Nanobody mutations against a phage head-tail joining protein

The surface this nanobody comes to cover is built mostly from beta strands, with neighbouring loops and a touch of helix, and it mixes hydrophobic, polar and charged side chains. It belongs to a phage head-tail joining protein from Oscillospiraceae, and the sequence may be just one domain. All structures and binding outcomes here are computed, not measured.

Target: MSIMSNMQRVSLLRNVPIRSPTTGAVEQHLQSVGSIDMAIYQDDTLRISQTVQGDVTSHIGISAETAAKTDDVIVCADNRQYKVCTMPVGGRYKMVRLKELTGSDG

Starting nanobody: QVQLQESGGGLVQAGGSLRLSCAASGSISGLYDMTWYRQAPGKQREWVATMPGSGKPDYASSVEGRFTLSRDNAKNTVYLQMNSLKPEDTAVYYCNLLIGTRGYWGQGTQVTVSS

Predicted structure:
């Protein structure tokens, strides 16, 4: 399987401070900070802890772009969502570890 | 909760222009991204362009310089101006709206470019 066959455009969401126009208070809001191409694969290796927050990652993302940061939320066109759990590492193609986010409320 | 209505597709001769619209209605609060994709028969869906809630639009290399995004915030509408159309631009064009982590899709609009 080539990376190109799994490459997809994903949105990056990040908690950013936004001043409320009605109250003046600064609130943290997830909002899009851009989009990148990323190939996403299921990670067959389980970890007890992958981060200081104790996240257990389920997938890896591979991208030539370096815009992703820890705690970003990646949103795919099919509405699958992943938390970025590690900083990008690697050479020409960077790898991040991802935790798939599943909705519990409907 | 949020509904998208695409429009502006049709048949055009090569070298011609079309403007697609993606109008959002319903409960819209905060910033949102609007992204155009296209899918030709027998091909994978292809990213075309993204108008982010804040920042500058971004384009696929195959359309950069020919396609231009603009936004009318009063109407919650994003436009895709497609100039210098080529037969390879023939596809169903879909818009996707992203608010927070929630994504919404339109139904698609057919663009056909004849030689």
């Amino acid at each position: 399987m080539s990376i190109m066959s799994n490459m997809q455009r994903v949105s990056l969401l990040r908690n950013v401070p936004i001043r409320s126009p009605t109250t003046g208070a600064v609130e943290q809001h997830l909002q899009s900070v851009g989009s990148i191409d990323m190939a996403i694969y299921q990670d067959d290796t389980l970890r007890i802890s992958q981060t200081v927050q104790g996240d257990v990652t389920s997938h890896i993302g591979i991208s030539a772009e370096t815009a992703a940061k820890t705690d970003d939320v990646i949103v795919c066109a099919d509405n699958r969502q992943y938390k970025v759990c590690t900083m990008p590492v690697g050479g020409r193609y960077k790898m991040v570890r991802l935790k798939e986010l599943t909705g519990s409320d409907g | 909760q949020v509904q998208l209505q695409e429009s502006g597709g049709g048949l055009v001769q090569a070298g011609g222009s079309l403007r697609l619209s993606c109008a959002a209605s319903g409960s819209i609060s905060g910033l949102y991204d609007m992204t155009w994709y296209r899918q030709a028969p027998g091909k994978q869906r292809e990213w075309v362009a993204t108008m982010p809630g804040s920042g500058k639009p971004d384009y696929a290399s195959s359309v950069e310089g020919r396609f231009t995004l603009s936004r009318d915030n009063a109407k919650n509408t994003v436009y895709l101006q497609m100039n210098s159309l080529k037969p390879e631009d023939t596809a169903v064009y879909y818009c996707n709206l992203l608010i927070g982590t929630r994504g919404y899709w339109g139904q698609g609009t057919q663009v056909t470019v004849s030689s």

Residues are numbered sequentially along each chain, without an antibody numbering scheme. Mutations are always in the binder, and each mutant is made from, and compared with, the best design so far. At first that is the starting nanobody, which cannot be placed reliably on the target.

1. What does D58L do? It replaces a CDR2 aspartate, whose contacts are unknown, with hydrophobic leucine. Predicted binding is weaker. The mutant cannot be placed reliably either, so no contact explains the drop, and the starting design stays.

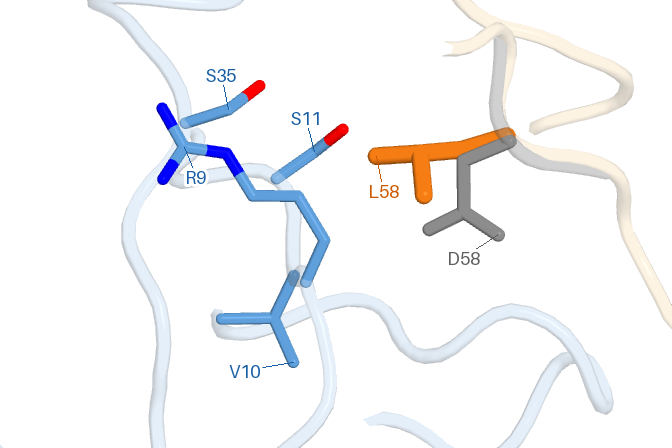
D58L near target R9, V10, S11 and S35, with the old side chain gray, the new one orange and target residues blue. Throughout, dashed lines are the polar contacts of just the one model drawn; the text follows the consensus of the predictions, so the two can differ.

2. How does D33K/L98F fare? One mutation reverses a charge in CDR1 and the other puts an aromatic ring in CDR3, and neither old residue has known contacts. The pair weakens predicted binding and is set aside. With the binding mode still uncertain, neither mutation can be singled out.

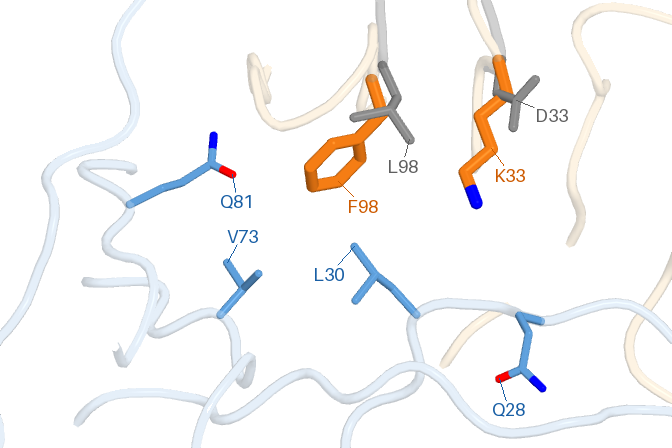
D33K/L98F with target Q28, L30, V73 and Q81.

3. What happens with T101I/G103K? A threonine and a glycine in CDR3, again without known partners, become isoleucine and lysine. Predicted binding is much stronger, and this becomes the best design so far. A definite interface appears: I101 rests on target L13 and L30, and its backbone hydrogen-bonds to target Q81. K103 lies along target V75, C76 and A77, hydrogen-bonding to S11 and the V75 backbone, while its own backbone bonds to target N79. Hydrophobic packing and a long hydrogen-bond donor probably anchor the loop, though the credit cannot be divided.

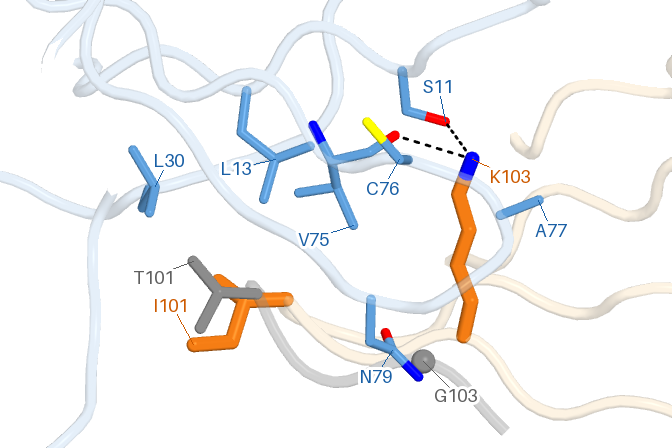
T101I/G103K with target S11, L13, L30, V75, C76, A77 and N79.

4. What comes of N96G/K103E? In CDR3, N96 only grazes target A77, while K103 holds the contacts just described. The result is much weaker predicted binding, with no dependable placement. Glutamate cannot donate a hydrogen bond to a backbone carbonyl as lysine can, a plausible cause, but glycine may also loosen the base of the loop.

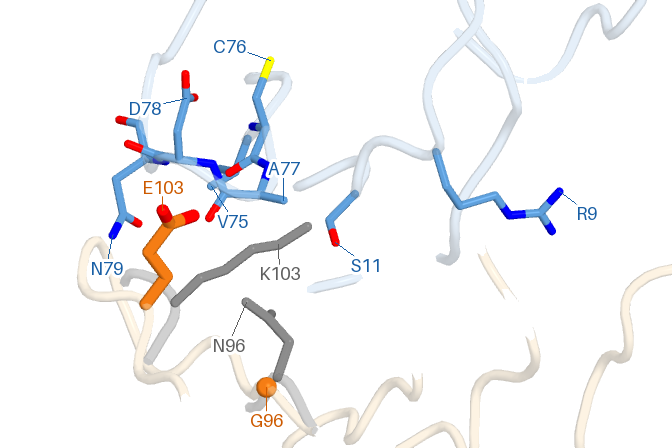
N96G/K103E with target S11, V75, C76, A77 and N79.

5. What is the effect of D58I/K103R? Binder D58 now forms a salt bridge with target R9, and K103 bonds to target S11 and the V75 backbone. Predicted binding comes out far weaker, and the binding mode becomes uncertain. Isoleucine cannot pair with the target's arginine, which may be the cost, although the bulkier tip at 103 could contribute.

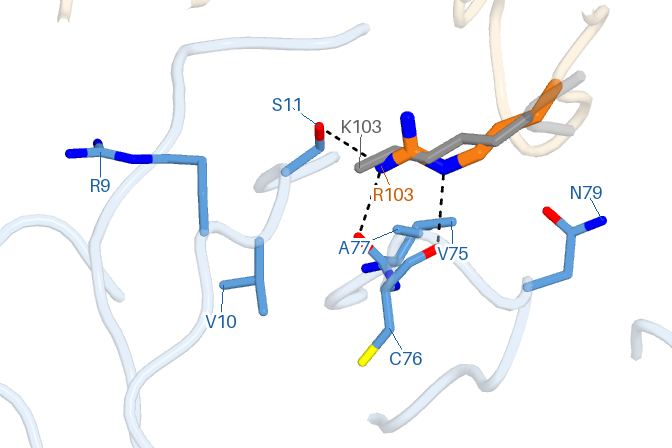
K103R with target R9, S11, V75, C76, A77 and N79.

6. How does G100L/I101F compare? G100 brushes target L13, and I101 sits against target L13 and L30. This mutant's predicted binding is much weaker. The nanobody shifts, L100 still only skims L13, and F101 keeps the backbone bond to target Q81 but loses the packing on both target leucines. The two larger side chains may not fit this arrangement of the loop.

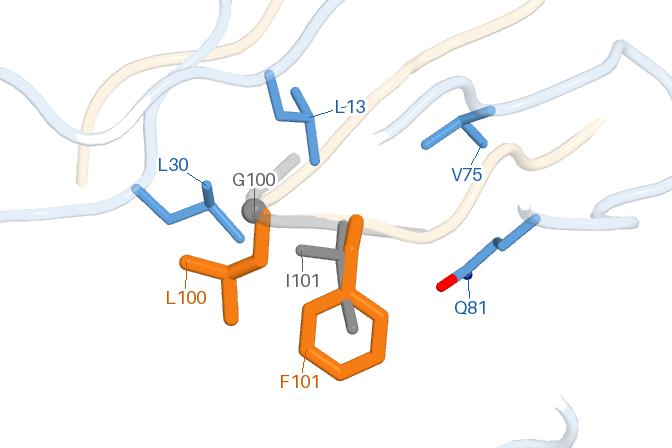
G100L/I101F with target L13, L30, V75 and Q81.

7. What does L98P/G100K change? In CDR3, L98 lightly touches target S11, L13 and S32, and G100 lightly touches L13. Predicted binding turns much weaker, and no reliable complex emerges. Adding proline and removing glycine both restrict the backbone, so a distorted loop is one possibility.

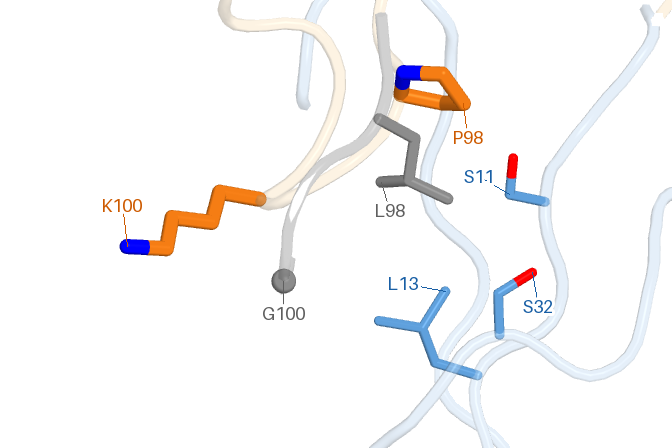
L98P/G100K with target S11, L13 and S32.

8. What about L98E alone? It puts an acid in place of the leucine that skirts target S11, L13 and S32. Far weaker binding is predicted, with no settled position on the target. Such faint contacts hardly account for that. The leucine may support the loop, or a charge may be costly beside this uncharged patch.

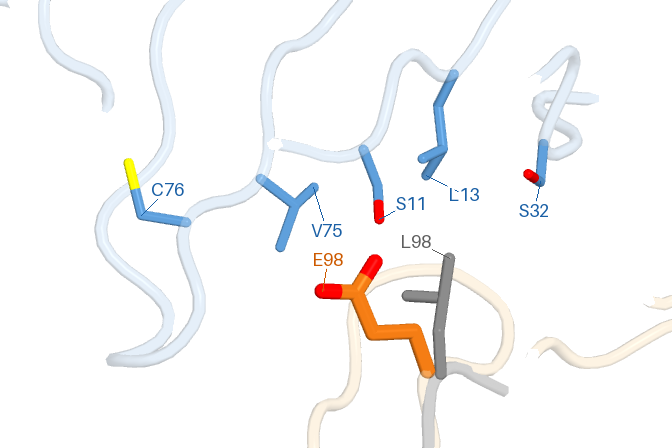
L98E with target S11, L13, S32, V75 and C76.

9. Where does R102L lead? This CDR3 arginine makes only glancing contact with target N79. Predicted binding is much weaker, and the nanobody again lacks a clear placement. The contacts do not explain it, though the arginine's charge or its preference for solvent may matter.

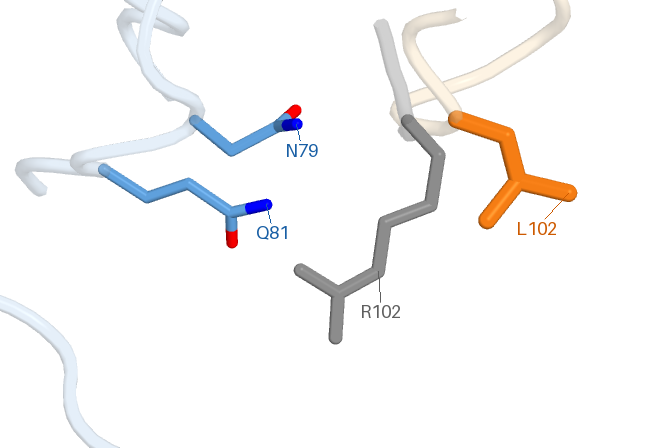
R102L with target N79 and Q81.

10. What does I101L do? It moves the branch point of the side chain that packs against target L13 and L30. Predicted binding is stronger, and the mutant takes over as the best design so far. Binder L101 has the same partners and the same backbone bond to target Q81, so the gain presumably comes from a subtler improvement in fit.

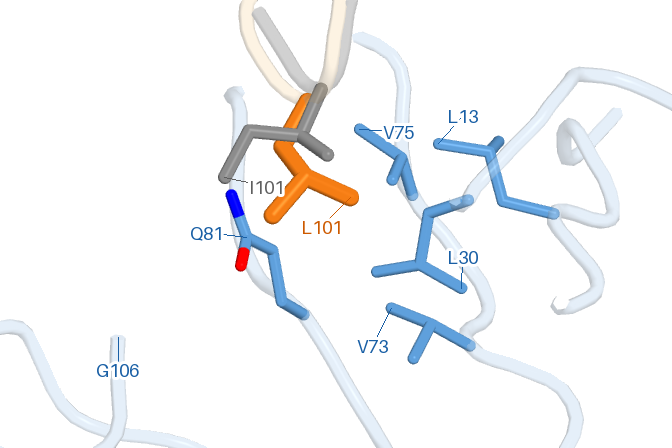
I101L with target L13, L30, V73, V75 and Q81.

11. How does L101V/K103R turn out? Binder L101 covers target L13 and L30, and K103 bonds to target S11, V75 and N79. The pair makes predicted binding much weaker. V101 packs on target L13 and Q81 but loses L30 and the backbone bond to Q81. R103 keeps the S11 and V75 bonds and adds one to the target's C76 backbone, but loses N79. In the framework, Y37 gains packing on target A77 while W105 loses its hydrogen bond there. Valine may be too short, and the lost backbone bonds suggest a less well seated loop.

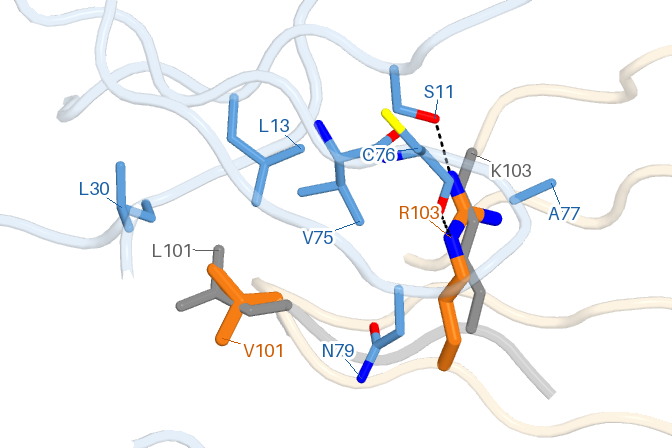
L101V/K103R with target S11, L13, L30, V75, C76, A77 and N79.

12. What follows from G100L/K103M? G100 just reaches target L13, and the K103 side chain donates hydrogen bonds to target S11 and V75. Predicted binding is far weaker, and the complex is no longer well defined. Methionine has lysine's reach without its donor group, but G100L also appeared in mutant 6, so either could be responsible.

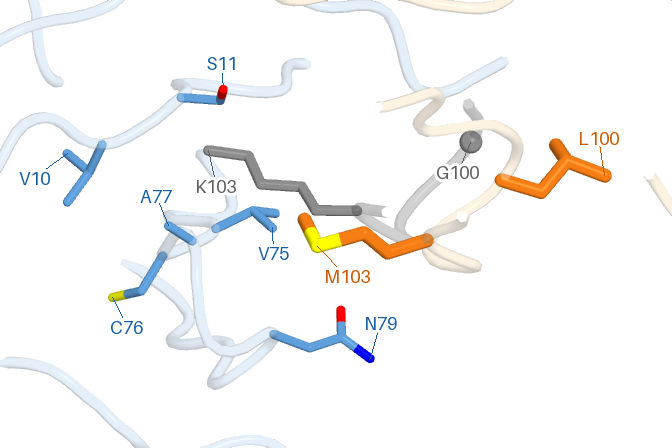
G100L/K103M with target S11, V75, C76, A77 and N79.

13. What happens with D33N/L101I? In CDR1, D33 hydrogen-bonds to target S32, while binder L101 lies on target L13 and L30. Much weaker predicted binding follows, without a trustworthy placement. This mutant differs from the well-placed mutant 3 only by D33N, which points to the aspartate. Its charged carboxylate is probably a better acceptor for the target serine than an amide is.

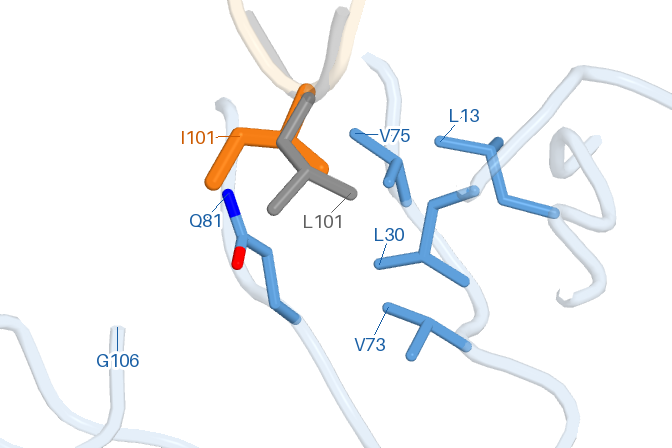
L101I with target L13, L30, V73, V75 and Q81.

14. How does P52F/K103Q fare? P52 in CDR2 has no lasting contact, whereas K103 engages target S11, V75, C76 and N79. Predicted binding grows stronger, making this the best design so far. F52 packs on target G34 and S35, whose small size likely leaves room for a ring. Q103 gives up S11 but packs on target V75 and hydrogen-bonds to N79 and the C76 backbone, so a positive charge seems dispensable here. The Y37 gain and W105 loss at target A77 recur from mutant 11. Neither mutation can take sole credit.

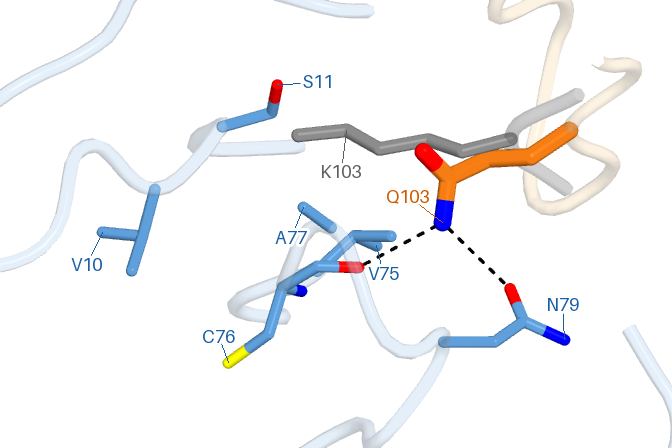
K103Q with target S11, V75, C76, A77 and N79.

15. What is the effect of S54D/D58N? Both lie in CDR2, where S54 has no steady partner and D58 pairs with target R9. Predicted binding ends up much weaker. D54 finds no partner, and N58 barely reaches R9. The lost salt bridge is the likeliest cause, consistent with the other mutants that remove D58, though S54D is not tested separately.

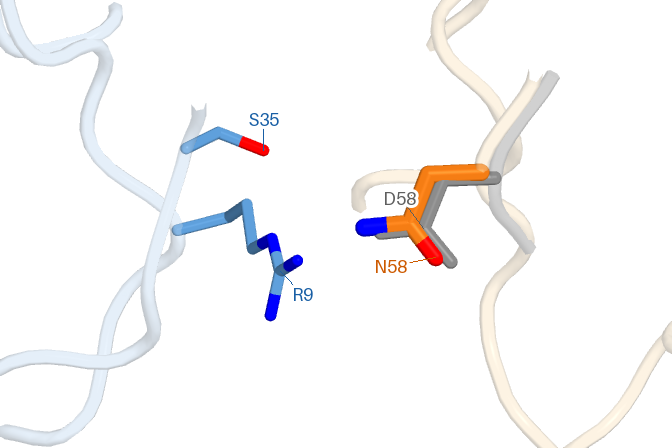
D58N with target R9 and S35.

16. What does G100A do? It adds a methyl group to a glycine that grazes target L13 and L30. Predicted binding is essentially unchanged, and the glycine is kept. A100 makes the same faint contacts, suggesting that a small side chain fits but adds little.

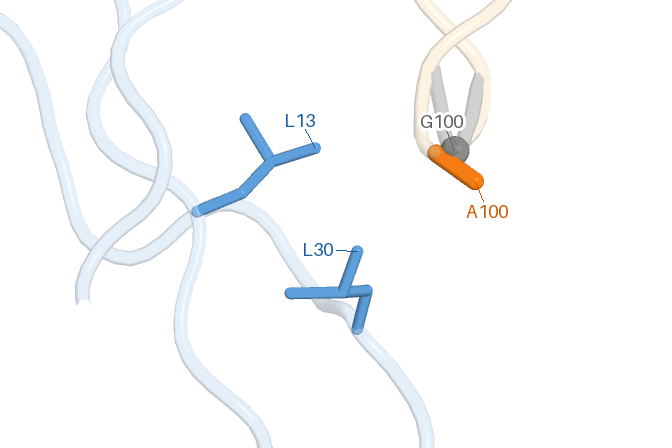
G100A with target L13 and L30.

17. What comes of I99R/L101R? In CDR3, I99 has no persistent contact, while binder L101 packs on target L13, L30, V73 and Q81 and bonds to Q81 through its backbone. Stronger binding is predicted, and both mutations are kept. R99 stays clear of the target. R101 loses L13 but keeps the other contacts, reaches the target's own L101 and adds a side-chain hydrogen bond to Q81. Its long stem probably packs much as leucine does while its tip bonds, although an indirect effect of R99 cannot be excluded.

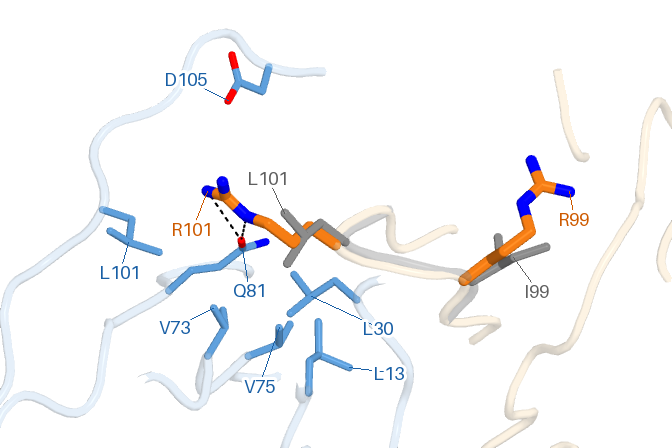
I99R/L101R with target L13, L30, V73, Q81 and L101.

Mutant 17 is the best design overall. It carries P52F/I99R/T101R/G103Q relative to the start, with a confidently modelled interface and much stronger predicted binding.

Final nanobody: QVQLQESGGGLVQAGGSLRLSCAASGSISGLYDMTWYRQAPGKQREWVATMFGSGKPDYASSVEGRFTLSRDNAKNTVYLQMNSLKPEDTAVYYCNLLRGRRQYWGQGTQVTVSS

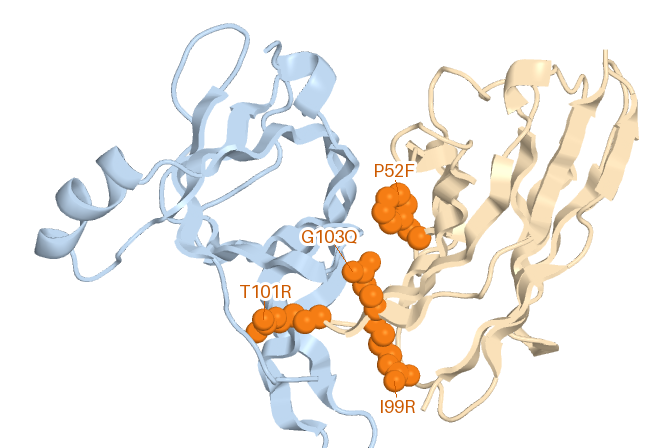
The final complex, with the target pale blue, the binder pale orange and side chains that differ from the start as orange spheres.

So what does this target want from a binder? The predictions favor a CDR3 anchored at positions 101 and 103. Position 101 suits leucine or arginine, long enough to lie across target L30 and V73 while the backbone bonds to target Q81. Position 103 suits a hydrogen-bond donor, glutamine or lysine, beside target V75, C76 and N79. Around these anchors, the predictions favor aspartates at 33 and 58, facing target S32 and R9, and a phenylalanine at 52 over target G34 and S35. The framework completes the interface, with W47 on target R9 and Y37, R45 and W105 on target A77.

The predictions argue against neutralizing either aspartate, putting an acid at 98, or replacing R102 with leucine, even though the last two positions hardly touch the target. Large residues at 100, valine or phenylalanine at 101, and glutamate, methionine or arginine at 103 also look unfavorable, but those were tested only in pairs and are less certain.